Student: A leucine on one of the target's helices sits amid several of the starting binder's side chains. What are the two proteins?

Tutor: The target is a bacterial methionine–tRNA ligase, possibly just one domain, and the binder is a nanobody. Every structure and binding effect here is computed, not measured.

Student: Then these are our sequences.

Target: MEFKPEITLKDFEKLDIRVATVLEASVVEGSDKLIRLVFDLGNGVKRQILTGMAKWYSPLDCIGKQTLILANLAPRKMMGLFSEGMLLSVGSDNNSKPILILLEDKVENGEEVH

Starting nanobody: QVQLQESGGGLVQAGGSLRLSCAASGNSSRIYEMGWYRQAPGKERELVAGIINNGKTNYADSVKGRFTISRDNAKNTVYLQMNSLKPEDTAVYYCAVVAKEYGGPRYYNTYWGQGTQVTVSS

Folding the sequences together gives this model.
């Protein structure tokens, strides 16, 4: 196992990783891979994120789950929709089920990961 | 807009059975997924079962082997057959439908029923 190159604490501090809960979930017309998620970050803040999990998860599987998102990734256009962040998961690729990172206990949406 | 009509709830003794149904109507061009959530007093709403348009199902671990979800695509109706009911199955059961509206955005939406009470007595 080879680790990525070293970073500084200042580099890590550039990442805005937040706790968020799935408010809405759906599928995207024309795609058999994308799930559209709308996350609640608290205080009226929301993020739409598109993620390639439809092979393993349905929209109804996702609603209500509290997980971690990278909130300051530059928006990307996917299938004509904007993805405003990134859902964090383990083992995500085209052939492996992505494992969601769920919190041990409920916390307030919008809490920062340090 | 998609409208949902739920039926089949009620009071039943432990070990008994109930069948829930939920019919979707209105301005839907395609229905991708239909399913059931439940919420017991003092607990969070949880997914019970879902079924997508190709027939693939998923179940909460607590209901596997006892509950069966099915759908009739011609009638846009989802059913939940609940067998071997336990007092801990007591909850309000909500129908949920993931559907695309005619003339709507290029993604589907989730629609919710108003809920039906299931009460399992010991």
């Amino acid at each position: 196992m080879e680790f990525k190159p070293e970073i500084t604490l200042k580099d890590f501090e550039k990442l805005d990783i937040r706790v968020a809960t799935v408010l809405e979930a759906s599928v995207v017309e024309g795609s058999d891979k994308l799930i559209r998620l709308v996350f609640d970050l608290g205080n009226g803040v929301k993020r739409q994120i598109l993620t390639g999990m439809a092979k393993w998860y349905s929209p109804l599987d996702c609603i209500g789950k509290q997980t971690l998102i990278l909130a300051n990734l530059a928006p990307r256009k996917m299938m004509g929709l904007f993805s405003e962040g990134m859902l964090l998961s383990v083992g995500s690729d085209n052939n492996s089920k992505p494992i969601l990172i769920l919190l041990e206990d409920k916390v307030e949406n919008g809490e920062e990961v340090h | 807009q998609v409208q949902l009509q739920e039926s089949g709830g009620g009071l039943v003794q432990a070990g008994g059975s109930l069948r829930l149904s939920c019919a979707a109507s209105g301005n839907s061009s395609r229905i991708y997924e239909m399913g059931w959530y439940r919420q017991a007093p003092g607990k969070e709403r949880e997914l019970v079962a879902g079924i997508i348009n190709n027939g693939k199902t998923n179940y909460a671990d607590s209901v596997k082997g006892r509950f069966t979800i099915s759908r009739d695509n011609a009638k846009n109706t989802v059913y939940l057959q609940m067998n071997s009911l336990k007092p801990e199955d007591t909850a309000v059961y909500y129908c949920a439908v993931v559907a695309k509206e005619y003339g709507g955005p290029r993604y589907y939406n989730t629609y919710w029923g108003q809920g039906t009470q299931v009460t399992v007595s010991s």

Tutor: Numbering runs sequentially along each chain, and mutations always refer to the binder. That leucine is target L60, surrounded by binder E33, Y37, L47, A96 and V98. The binder's CDR3 loop also runs along target residues 25 to 29.

Student: Would you keep or drop R30I/I52T/N53D?

Tutor: Drop it; predicted binding suffers badly. Positions 30 in CDR1 and 53 in CDR2 make no lasting contact, and 52 only grazes target S58, before and after. The contacts don't explain the loss.

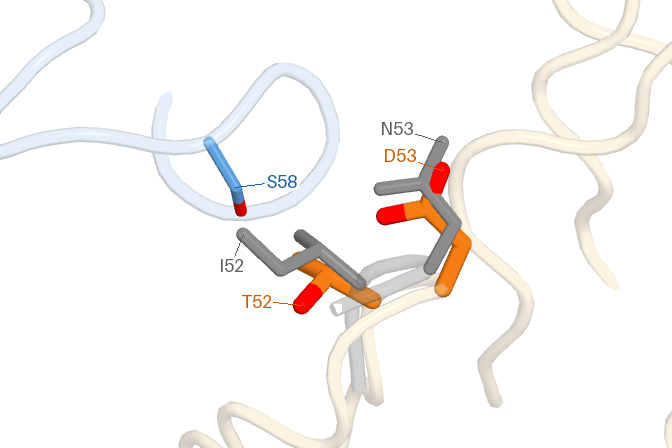
I52T and N53D near target S58, with old side chains gray, new ones orange and target residues blue. Each close-up shows one of several predicted models, with close polar atoms joined by dashes; the text goes by what most predictions agree on, which may be fewer bonds.

Student: Is R106K/N109S a weaker or stronger partner?

Tutor: Stronger, the prediction says, so it becomes the best design so far, on which later mutations build. In CDR3, 106 keeps its backbone hydrogen bond to target E29, and 109 still just brushes target S26, so the cause is unclear.

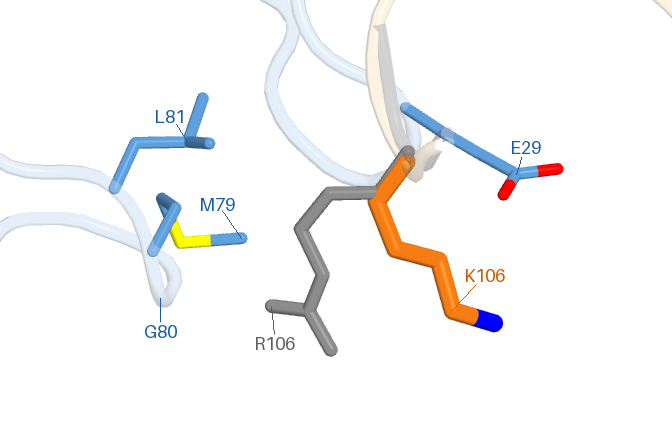
R106K with target E29, M79, G80 and L81.

Student: Which way does binding move with R30S/K56R/T110I?

Tutor: Hardly at all, as modelled, so we leave these behind. Position 30 stays out of contact. In CDR2, arginine 56 hydrogen-bonds to the backbone of target A54 and K55, where lysine only skimmed the surface. In CDR3, isoleucine 110 trades a hydrogen bond to target A25 and packing on I63 for packing on L60. Gains and losses may cancel.

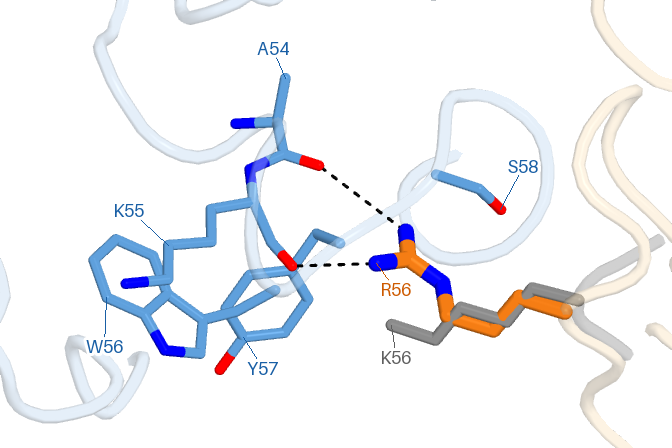
K56R beside target residues A54 to S58.

Student: Keep or drop E33W/S109N?

Tutor: Drop it; expected binding falls sharply, and the binder can't be placed reliably. Position 109 is peripheral, but E33 in CDR1 hydrogen-bonds to target S58 and the L60 backbone. A bulky tryptophan probably can't replace those bonds.

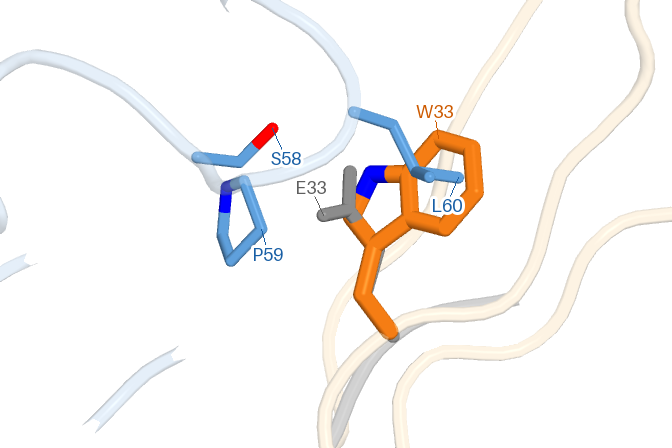
E33W laid onto the earlier pose, with target S58, P59 and L60.

Student: Is E33R/K106L/Y107S weaker or stronger?

Tutor: Far weaker, by prediction, with no trustworthy pose. Arginine reverses the charge at 33, and serine removes the CDR3 ring resting on target R36 and L81. Either could matter more than 106, which binds through its backbone.

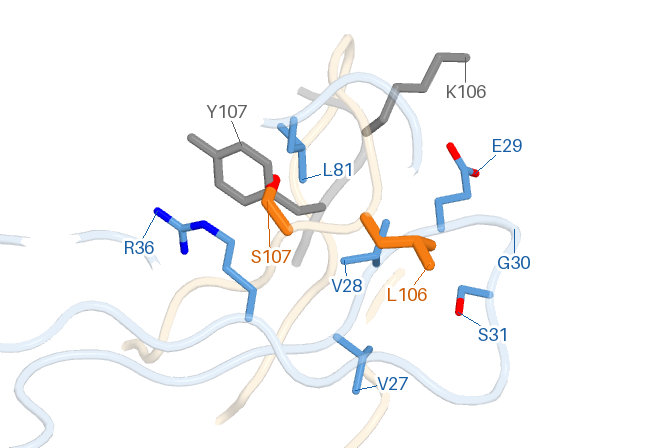
K106L and Y107S laid onto the earlier pose, with target E29, R36 and L81.

Student: What direction does Y32V/E33I/V98K take?

Tutor: Steeply downward in the model, and the pose is uncertain. Binder Y32 covers target V27 and P59, and binder V98 lies against S26, P59 and L60. Shrinking one, charging the other and removing E33's polar group may all spoil this largely oily patch.

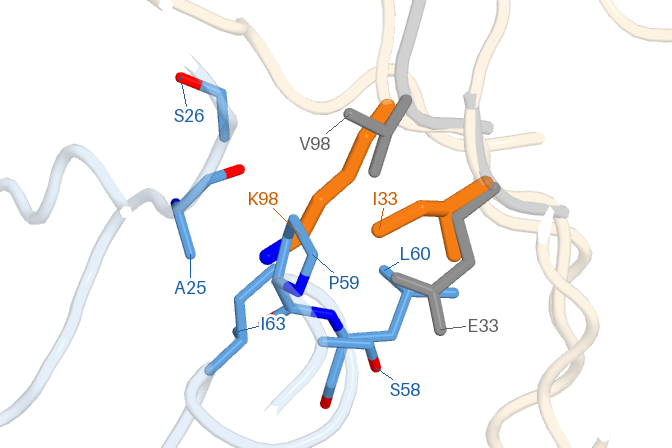
V98K and E33I laid onto the earlier pose, with target S58, P59 and L60.

Student: Would you keep S28F/T110I?

Tutor: It could go either way; predicted binding barely shifts, so the best design so far stands. Position 28 in CDR1 stays out of contact. Isoleucine 110 gives up the bond to target A25 but packs against P59, L60 and I63, perhaps an even exchange.

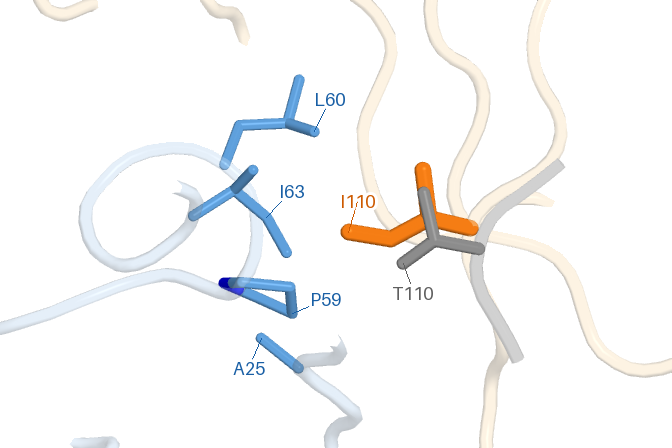
T110I with target A25, P59, L60 and I63.

Student: Does N53D/K56R/Y108F make a weaker or stronger partner?

Tutor: Stronger, as computed, and all three carry forward. Arginine 56 again reaches the backbone of target A54 and K55, while 53 makes no stable contact. In CDR3, phenylalanine 108 preserves tyrosine's backbone bonds to target S26 and V27 and its packing on V27, so the hydroxyl seems dispensable. The arginine may help, but nothing isolates it.

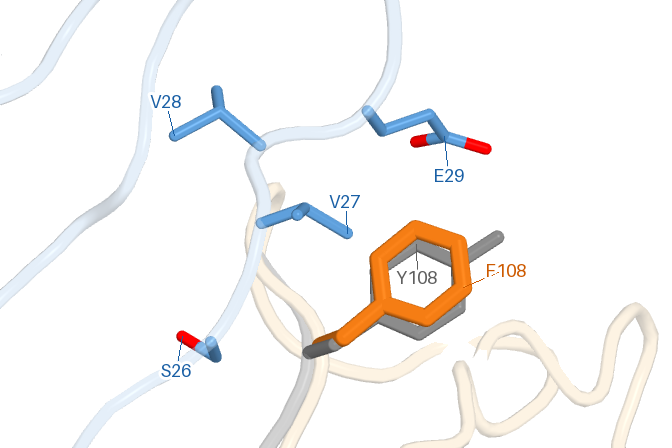
Y108F along target S26 to E29.

Student: Up or down for S28F/E101L/T110I?

Tutor: Up: predicted binding improves, making this the best design so far. Isoleucine 110 swaps the bond to target A25 for nonpolar contact with P59, L60 and I63, and binder K100 gains a salt bridge to target E29. Neither 28 nor 101, in CDR3, holds a contact. S28F/T110I was neutral earlier, so E101L may contribute, but the background has changed too.

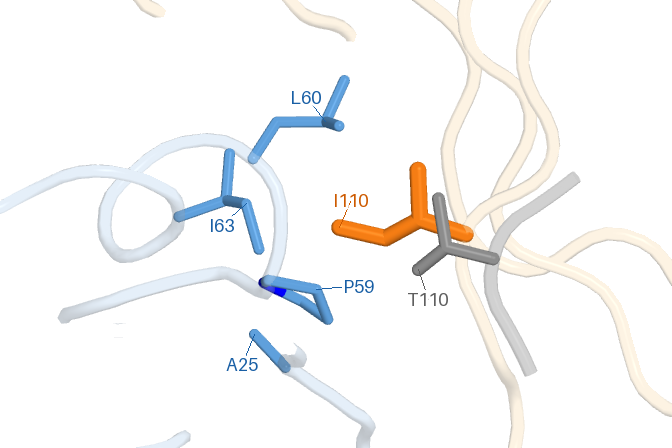
T110I among target A25, P59, L60 and I63.

Student: Keep or drop R56M/K100N/F108W?

Tutor: Drop it; modelled binding suffers greatly, and no dependable pose emerges. Methionine can't make arginine's bond to target K55, asparagine can't form a salt bridge with target E29, and tryptophan may crowd target V27.

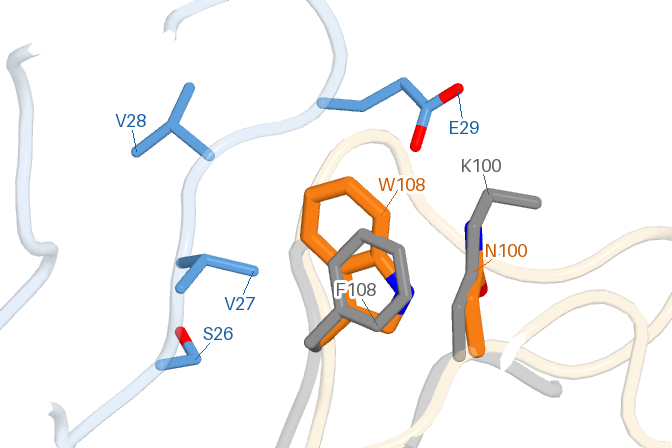
F108W and K100N with target S26 to E29.

Student: Is N58Y/Y107K/F108W weaker or stronger?

Tutor: Much weaker, the model suggests. In CDR2, tyrosine 58 trades a hydrogen bond to target D61 for packing on target Y57 and S58. Lysine 107 puts positive charge beside target R36, probably repelling a residue that tyrosine packed against and hydrogen-bonded. Tryptophan 108 gains a bond to target E29 but loses the backbone pairing with V27.

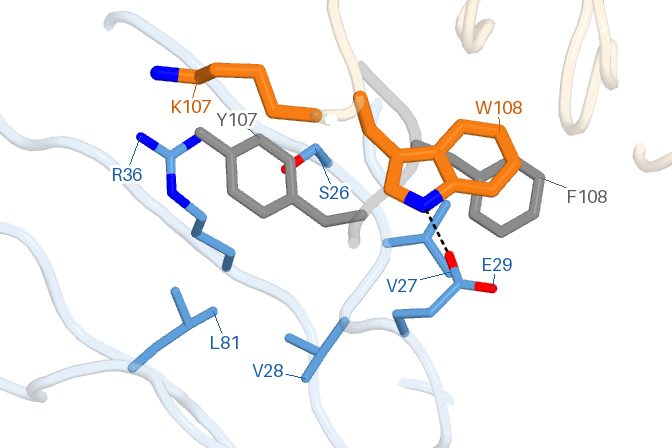
F108W and Y107K with target V27, E29, R36 and L81.

Student: Which direction for A96D/Y107L?

Tutor: Far downward, by prediction. Aspartate 96 in CDR3 still meets target L60, but a charge against leucine is probably costly. Leucine 107 touches target S26, V28 and R36, yet loses the contact with L81 and the hydrogen bond to R36.

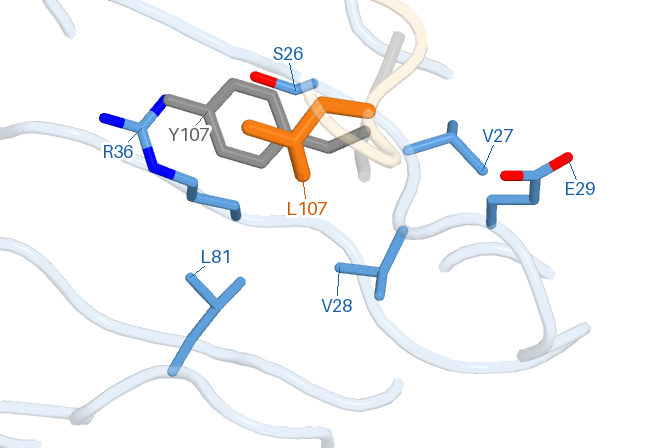
Y107L with target S26, V28, R36 and L81.

Student: Would you keep R56K/S109R/I110L?

Tutor: No; expected binding drops steeply. Lysine 56 retains the bond to target K55, and 109 remains marginal. Leucine 110 keeps target I63 but loses P59 and L60, so isoleucine's branching may fit better. Binder Y107 also loses its bond to target R36.

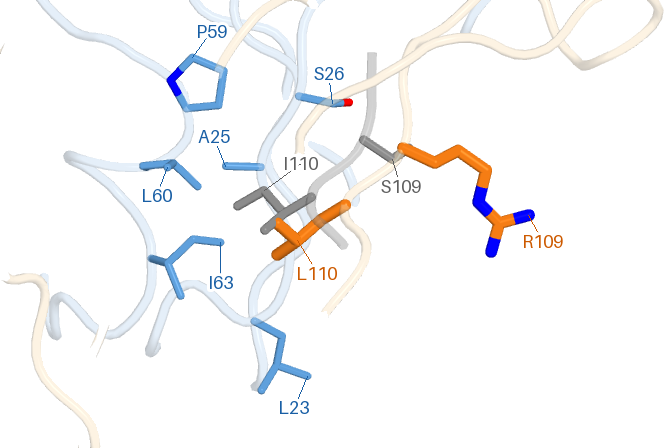
I110L and S109R with target S26, P59, L60 and I63.

Student: Is E33Y/G35H/R56K a weaker or stronger partner?

Tutor: Far weaker, as predicted, and its placement is unreliable. Besides shortening 56, it replaces E33's carboxylate with a ring and adds another at CDR1 position 35, where glycine just grazes target L60. Crowding there is plausible.

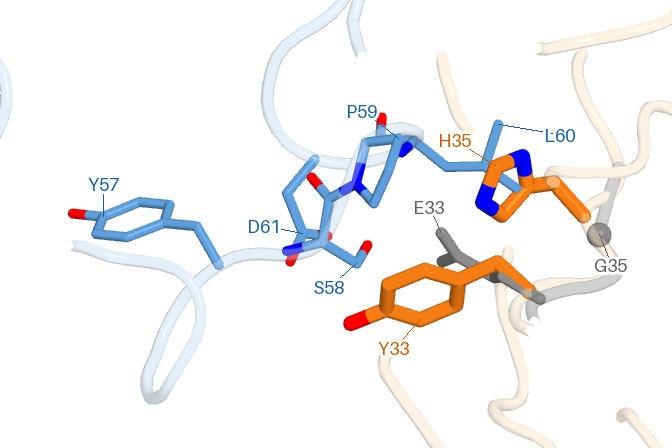
E33Y and G35H laid onto the earlier pose, with target Y57 to D61.

Student: Which way does G35Q/K100S/F108L go?

Tutor: Sharply down in the calculation, without a credible pose. Glutamine adds bulk near target L60, serine removes the charge facing target E29, and leucine replaces the ring on target V27. Their shares can't be separated.

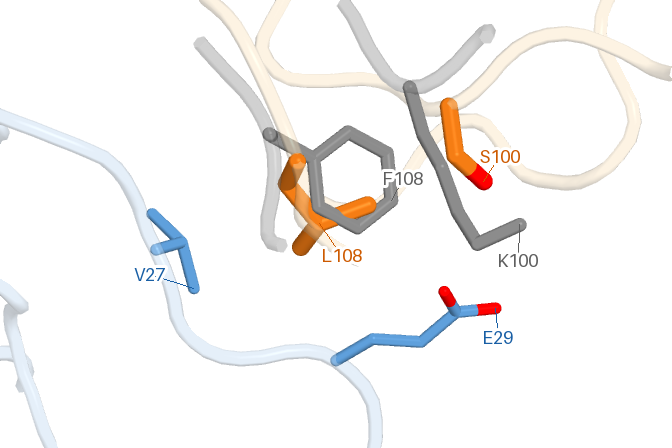
F108L and K100S with target V27 and E29.

Student: Keep or drop E33D/K100Y/I110L?

Tutor: Drop it; predicted binding is far worse. Aspartate 33 preserves the hydrogen bonds to target S58 and L60. However, tyrosine 100 touches target E29 without a salt bridge, and leucine 110 again loses target P59 and L60, which may explain the decline.

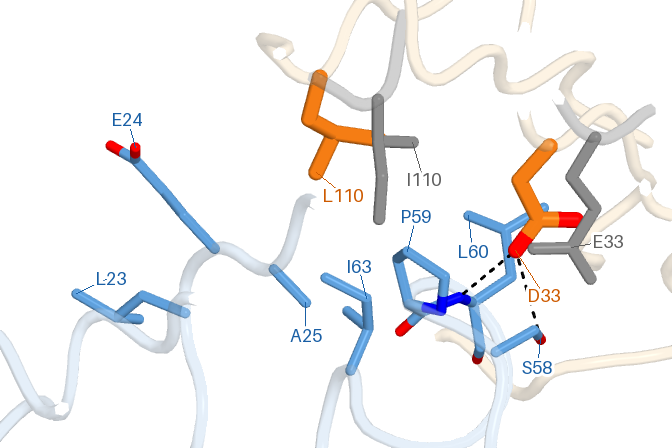
E33D and I110L with target S58, P59, L60 and I63.

Student: Which design is best overall?

Tutor: The one carrying S28F/N53D/K56R/E101L/R106K/Y108F/N109S/T110I. It is predicted to bind far better than the start, with a confidently modelled interface.

Final nanobody: QVQLQESGGGLVQAGGSLRLSCAASGNFSRIYEMGWYRQAPGKERELVAGIIDNGRTNYADSVKGRFTISRDNAKNTVYLQMNSLKPEDTAVYYCAVVAKLYGGPKYFSIYWGQGTQVTVSS

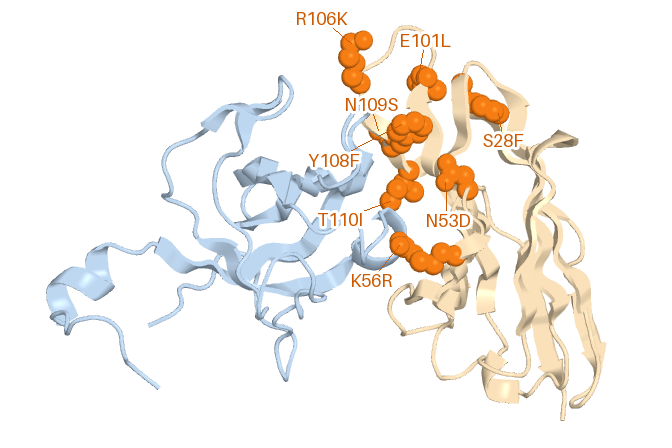
The final complex, with the target pale blue, the binder pale orange and side chains that differ from the start as orange spheres.

Student: So what does this target want from a binder?

Tutor: Mutations came in groups, so individual preferences are inferences. The predictions favor enclosing target P59, L60 and I63 with binder Y32, Y37, L47, W112, a small A96 and branched, nonpolar V98 and I110, while E33 supplies hydrogen bonds. Along target S26 to E29, they favor backbone pairing through binder 106 and 108, phenylalanine at 108 and a positive K100. At the edges, they favor binder Y107 against target R36 and L81, N58 bonding to target D61, and R56 reaching the target's K55 backbone. They disfavor bulk at binder 33 or 35, charge at 96 or 98, leucine at 110, and a positive side chain facing target R36.